# Nanobody substitutions against a bacterial EthD domain-containing protein

The target was an EthD domain-containing protein from bacteria: MIKVSVMYPNNPGARFDHDYYRDKHMPLVKARLGDACKYYTIDKGLAGGAPGAPATYVGMCHIFCDTVEAFAAGMGQHGKEILADIPNYTDQQPVIQISEVVVGH

The starting nanobody, numbered sequentially along its chain: QWQLVESGGGLVQAGGSLRLSCTASGFTSSPYWEGWYRQTAGNEREWVAFILSGRRPYYADSVKGRFTISRDNAKNTVYLQMNSLKPEDTAVYYCATFLQDRGRLAFYWGQGTPVTVSS

Predicted starting complex, target first:
């Protein structure tokens, strides 16, 4: 199992519409990726790791797929539509990481 | 202006080999992944192979053991070595890249290169 993390920096004054992300964007992602997306999580940033530090990321998602191949196939077929929806909730550049899930719960 | 230019397509007999090339230019960032999709008339594009972060190759089951994807970083070029070709491999082959382009996530396609495998 792999995880695709999409993490948006917490920049003061930058737009991130959490309600659209939760209610519109991520449901679209799940609907288009289908069985390639086993499940996903969505997070709001609460705080950074240092005392008094603001959250590093204002919002993020984690998309769990059986394989990198499954994710790539889904994005190849539906990625243009998924990416075209992003301006509806943010103009920010995300940080993206693809990870192997070593221990899942 | 960015470009993705495929080359190396053509007509080949079953059991033969071809090497496809995709040269990228005009991009300011490294891709998250890059690879190949193929399409037959009247069908959706089918994923074939890709390289994750220029390092790890992944293949569709239909091509495993026959196709090899590789990258030349100096030429900013991705290759698809296609061996033991079958008539079922006949398609238009598209290179694709997933990257951040001027602060936005983008999935770009090349123009496609036709491959015909005759029996």
């Amino acid at each position: 199992m792999i995880k695709v993390s999409v993490m948006y920096p917490n920049n003061p004054g930058a737009r991130f519409d959490h309600d659209y992300y939760r209610d519109k964007h991520m449901p679209l992602v799940k609907a288009r990726l289908g069985d390639a997306c086993k499940y996903y999580t969505i997070d709001k940033g609460l705080a950074g790791g240092a005392p008094g530090a603001p959250a590093t990321y204002v919002g993020m998602c984690h998309i769990f797929c059986d394989t990198v191949e499954a994710f790539a196939a889904g994005m190849g077929q539906h990625g243009k539509e998924i990416l075209a929806d992003i301006p509806n909730y943010t103009d920010q550049q995300p940080v993206i990481q693809i990870s192997e899930v070593v221990v899942g719960h | 202006q960015w470009q993705l230019v495929e080359s190396g397509g053509g007509l080949v007999q079953a059991g033969g080999s071809l090497r496809l090339s995709c040269t990228a230019s005009g991009f300011t960032s490294s891709p998250y992944w890059e690879g190949w999709y193929r399409q037959t008339a009247g069908n959706e594009r089918e994923w074939v192979a890709f390289i994750l972060s220029g390092r790890r190759p992944y293949y569709a089951d239909s091509v495993k053991g026959r196709f090899t994807i590789s990258r030349d970083n100096a030429k900013n070029t991705v290759y698809l070595q296609m061996n033991s070709l079958k008539p079922e491999d006949t398609a238009v082959y598209y290179c694709a890249t997933f990257l951040q382009d001027r602060g936005r996530l983008a999935f770009y396609w090349g123009q496609g290169t036709p491959v015909t495998v005759s029996s």

All structures, and all gains, losses or ties described here, were computed rather than measured.

## L52Y, Y59E, A106Y and F107P

The mutant combining L52Y, Y59E, A106Y and F107P was far inferior by the score to the starting design, which remained the reference. Binder F107 in CDR3 had rested against target M75 and G76, while the other replaced residues only grazed the target. No reliable complex was predicted. Losing the aromatic ring to a backbone-constraining proline was a plausible cause, but no substitution was isolated.

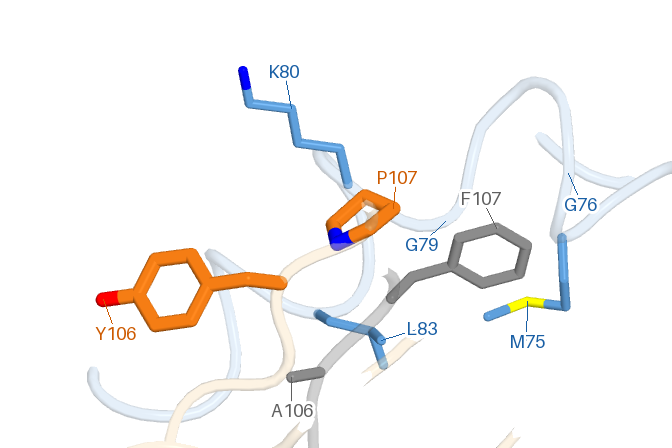
F107P and A106Y near target M75, G76 and L83, with old side chains in gray, new ones in orange and target residues in blue. Dashes in these pictures mark polar contacts in a single prediction; the text follows the consensus of the predictions, so the two can differ.

## Y32L, R56N, P57L and Q100I

Together, Y32L, R56N, P57L and Q100I outperformed the starting design in silico and became the reference. In CDR3, binder Q100 had hydrogen-bonded to target Q93 and the P94 backbone; isoleucine replaced those bonds with packing against the same residues. In CDR1, L32 touched target I96 more lightly than tyrosine had, and CDR2 positions 56 and 57 made no lasting contact before or after. Binder F98 also exchanged target I96 for M75. The lost hydrogen bonds were evidently dispensable, though the credit belonged to the set.

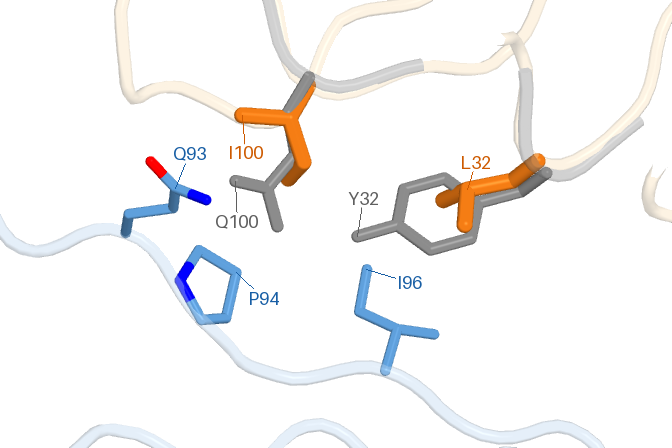
Q100I and Y32L beside target Q93, P94 and I96.

## W33V

W33V underperformed the reference by a wide margin and was dropped. The binder's CDR1 tryptophan had lain against target A72, and with valine the nanobody could not be placed with confidence. A short, beta-branched side chain may have been unable to reach the target helix.

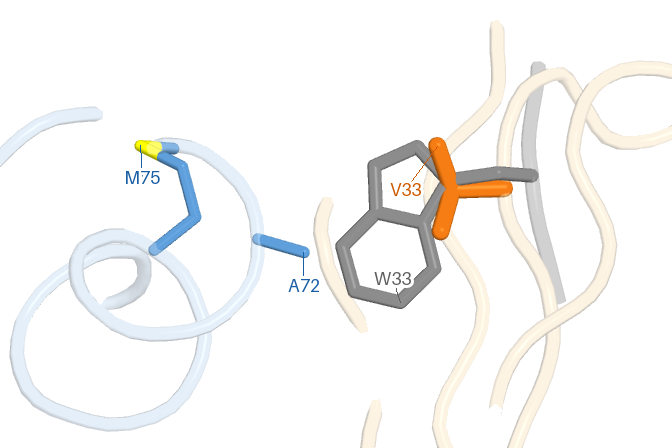
W33V next to target A72 and M75.

## N56T

By the score, N56T was superior, and it was carried forward. Neither asparagine nor threonine at this CDR2 position engaged the target steadily. Elsewhere, binder F98 regained target I96 and binder L105 reached target V6, both on strands. Any effect was presumably indirect, since the local contacts did not explain it.

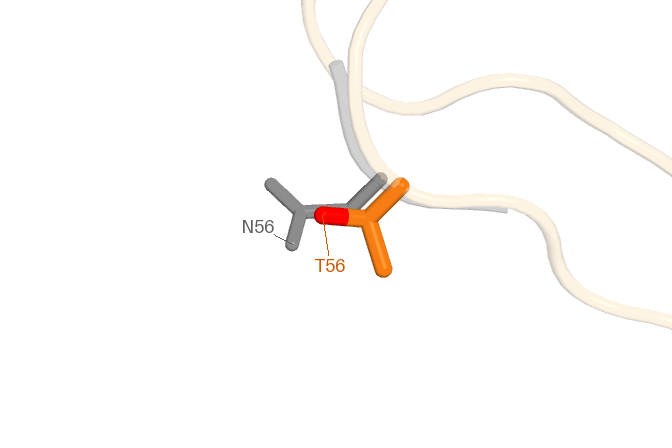
N56T on the binder, with no target residue near enough to draw.

## I100Q

The reversion I100Q proved inferior by the score, so isoleucine stayed. Glutamine kept contact with target Q93 and recovered the hydrogen bond to the P94 backbone, but gave up packing against that proline. Binder L32 also lost target I98, and binder L105 lost target V6. This single substitution suggested that nonpolar packing suited the site better than a hydrogen bond, whose polar groups must first shed water.

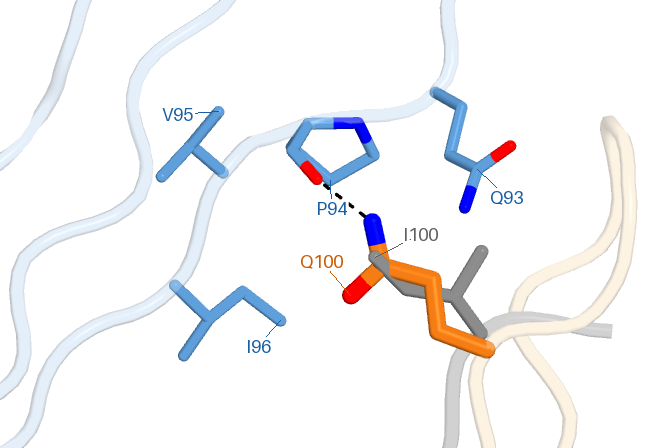
I100Q alongside target Q93, P94, V95 and I96.

## Y58F, F98V, G103D and R104G

With Y58F, F98V, G103D and R104G, the mutant underperformed heavily in silico and was discarded. It gave no trustworthy binding geometry. In the reference, binder Y58 had covered target V68 and E69, and binder F98 had met target M75, L83 and I96. Binder G103 had formed a backbone-to-backbone hydrogen bond with target Q93, while binder R104 had touched target P87 and made a salt bridge with D91. Lost hydrophobic bulk, altered charge or a reshaped CDR3 could each have been responsible.

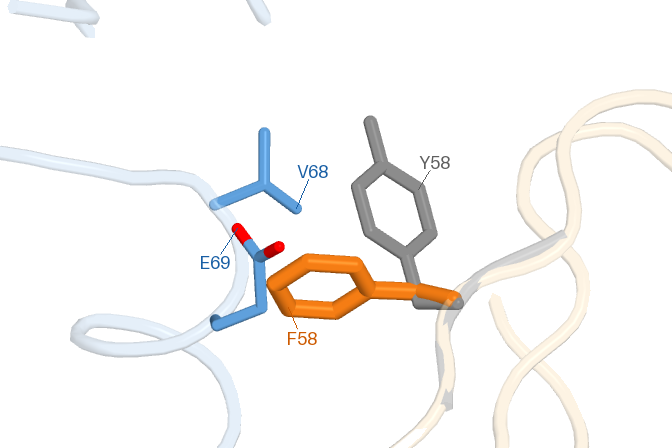
Y58F near target V68 and E69, with the mutant laid onto the earlier design's pose.

## W33L

W33L was far superior by the score and became the new reference. Tryptophan had contacted target F71, A72 and M75, whereas leucine kept only F71. However, binder F98 now reached target F71 as well, and binder F50 picked up target E69. Given the valine result, leucine seemed long enough to reach the helix yet compact enough to let its neighbors settle closer.

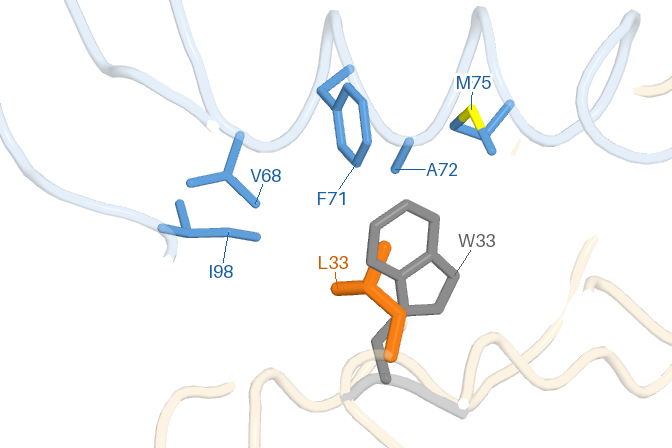
W33L among target V68, F71, A72, M75 and I98.

## L32F, L52Q, F98V and L105T

The set L32F, L52Q, F98V and L105T greatly underperformed the reference and was not kept. Binder F98 and L105 had shared a hydrophobic patch around target L83 and I96, binder L32 had sat on target I96 and I98, and binder L52 had only brushed I98. The mutant's placement was too uncertain to interpret. Shortening both CDR3 side chains probably left the patch underfilled, although the other substitutions may have contributed.

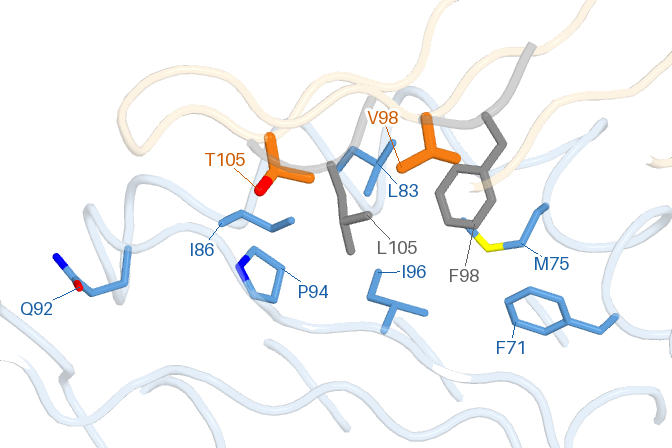
L105T and F98V with target F71, M75, L83, P94 and I96.

## F50H, F98L, A106V and F107I

Combining F50H, F98L, A106V and F107I gave a far inferior score, leaving the reference unchanged. The binder's phenylalanines had covered much of the helical surface: F50 at target V68, E69 and A72, F98 around target F71, M75 and L83, and F107 at target M75 and G76. Binder A106 had been marginal. No dependable complex emerged, perhaps because smaller or more polar side chains could not replace those broad rings.

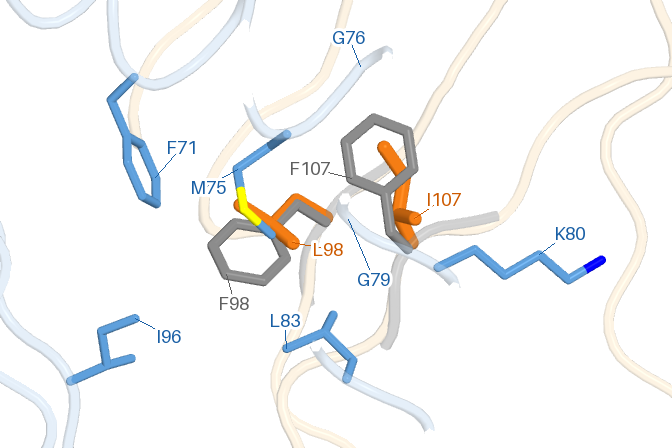
F107I and F98L overlaid on the earlier design's pose, near target F71, M75, G76, L83 and I96.

## T56H, L99G, I100Q and A106V

The mutant carrying T56H, L99G, I100Q and A106V underperformed in silico and was set aside. Binder positions 56 and 99 still lacked stable contacts, and V106 skimmed target L83 as alanine had. Binder position 100 traded packing on target Q93 for contact with I96 and a hydrogen bond to the P94 backbone. The decline agreed with I100Q alone, though a loop loosened by glycine might also have mattered.

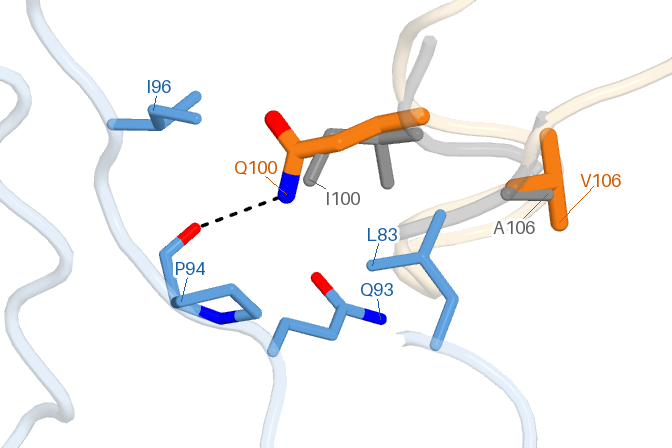
I100Q and A106V beside target L83, Q93, P94 and I96.

## L105A

L105A was markedly inferior by the score, and leucine was retained. This CDR3 side chain had nestled among target V6, L83, P94 and I96, a surface that alanine scarcely reached. Binder L32 and F98 both lost target I96, although binder I100 gained it. A methyl group was apparently too small to anchor the loop.

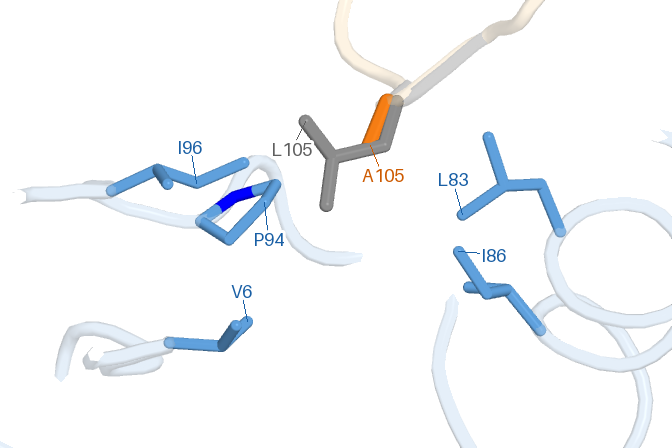
L105A facing target V6, L83, I86, P94 and I96.

## F107W

In silico, F107W underperformed severely and was rejected. Phenylalanine had contacted target M75 and G76, but tryptophan held only G76. Binder F98 also lost target F71, and binder L105 lost target P94. Glycine leaves a flat spot on a helix where a ring can lie close, and the larger indole may have fitted there only by shifting the rest of CDR3.

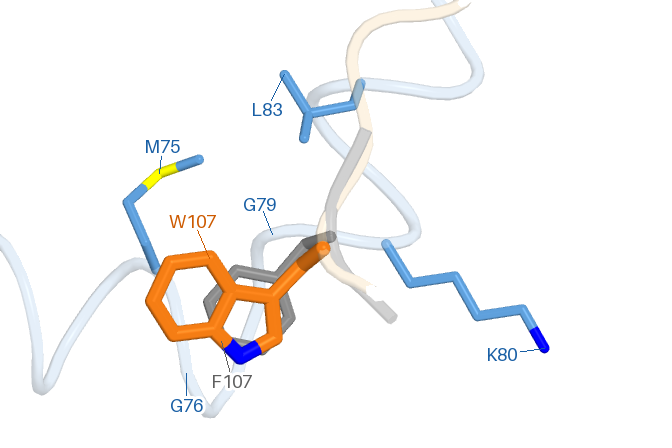
F107W near target M75, G76, G79, K80 and L83.

## L105I

L105I scored as far inferior to the reference, which stayed in place. Isoleucine kept target L83, P94 and I96 and added I86, but no longer reached V6. Binder F98 came away from target M75 and I96, and binder L32 from I96. Since the isomers match in size, shape was the likely issue: branching next to the backbone may have limited reach and disturbed neighboring side chains.

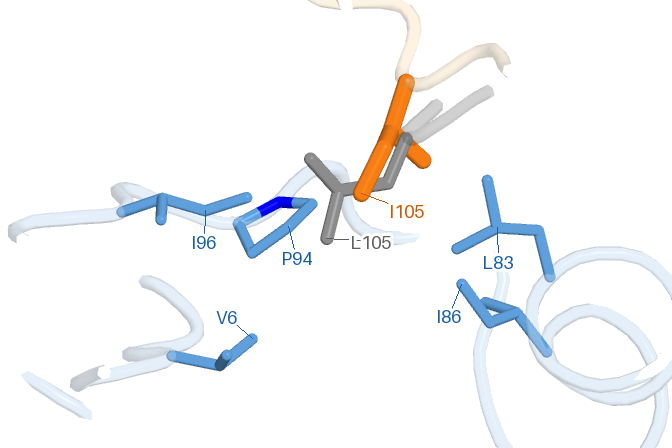
L105I amid target V6, L83, I86, P94 and I96.

## L32V, L33V, F98Y and I100L

Introduced together, L32V, L33V, F98Y and I100L underperformed by a large margin and went no further. The replaced binder residues had spanned the target from helical F71 and M75 to Q93, I96 and I98, and the mutant found no convincing orientation. Valine at binder position 33 had already fared badly alone, and Y98 would have brought a hydroxyl into nonpolar surroundings, but these effects could not be separated.

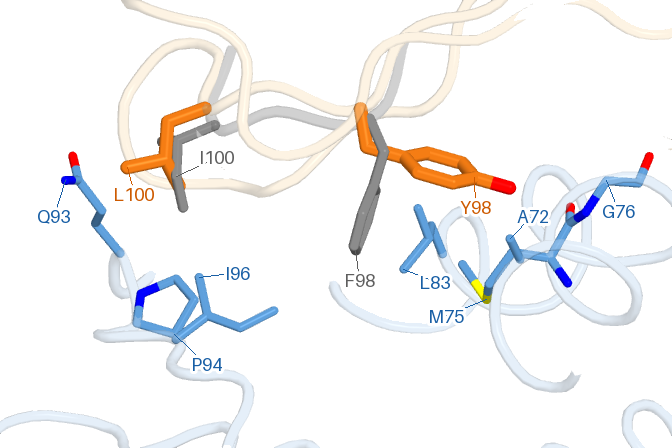
F98Y and I100L superimposed on the earlier design's pose, with target M75, L83, Q93, P94 and I96.

## F50Y

F50Y was greatly inferior by the score, so phenylalanine remained. This CDR2 ring had pressed against target V68, E69 and A72, and adding just a hydroxyl left the complex without a reliable prediction. The site probably lacked either room or a suitable hydrogen-bond partner for the oxygen.

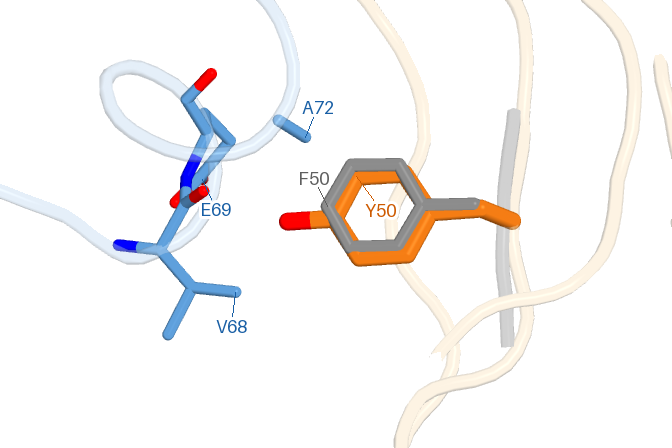
F50Y placed on the earlier design's pose, beside target V68, E69 and A72.

## S30R, L32Y, L57I and I100Q

The mutant with S30R, L32Y, L57I and I100Q strongly underperformed in silico and was not adopted. Binder positions 30 and 57 had no persistent target contact in either form. Binder Y32 kept target I96 but lost I98, and binder Q100 again hydrogen-bonded to the target P94 backbone. Binder F98 lost target I96, while binder L33 and L105 gained target A72 and I86, respectively. The result was consistent with a preference for aliphatic residues at 32 and 100, without isolating either.

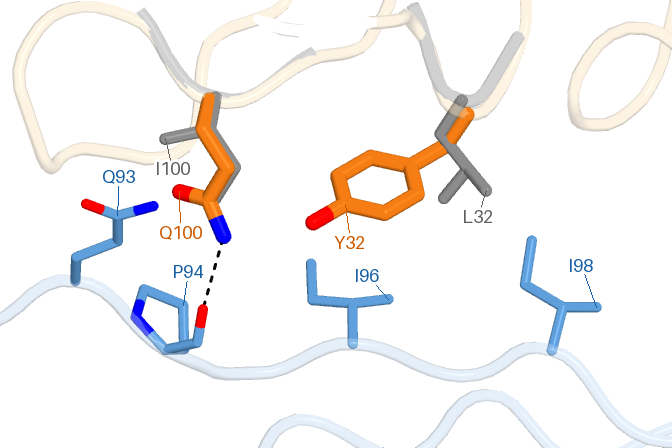
I100Q and L32Y next to target Q93, P94, I96 and I98.

## The resulting design and what the predictions favored

The best design overall was the reference established by W33L. It carried Y32L, W33L, R56T, P57L and Q100I relative to the start, was far superior to it by the score, and had a confidently predicted interface.

Its sequence was: QWQLVESGGGLVQAGGSLRLSCTASGFTSSPLLEGWYRQTAGNEREWVAFILSGRTLYYADSVKGRFTISRDNAKNTVYLQMNSLKPEDTAVYYCATFLIDRGRLAFYWGQGTPVTVSS

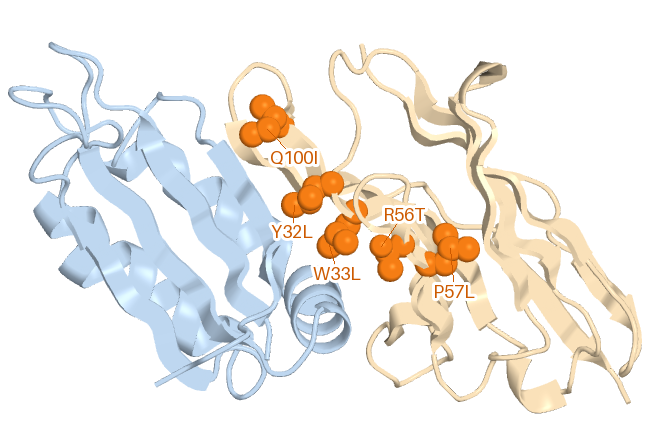
The whole final complex, with the target in pale blue, the binder in pale orange and side chains that differ from the start as orange spheres.

The predictions favored a closely fitted hydrophobic surface bridging the target's helices and strands. At its center, binder F98 covered target F71, M75, L83 and I96, and binder L105 met target V6, L83, P94 and I96. Leucine was clearly preferred at 105. Every mutant that replaced F98 fared badly, though always alongside other substitutions.

Along the helix, the predictions favored phenylalanine at binder position 50, against target V68, E69 and A72, and at 107, against target M75 and G76. They preferred leucine at binder position 33, against target F71, and isoleucine over glutamine at 100, beside target Q93. Binder L32, Y58 and R104 added contacts but were never varied alone, and framework residues Y37, E44, W47 and W109 touched the target without being tested.

The substitutions to avoid were those that shortened or beta-branched the leucines at 33 and 105, added a hydroxyl at 50, enlarged the ring at 107, or traded packing for a hydrogen bond at 100. Predicted binding appeared to depend more on side-chain shape than on added bulk or polar contacts.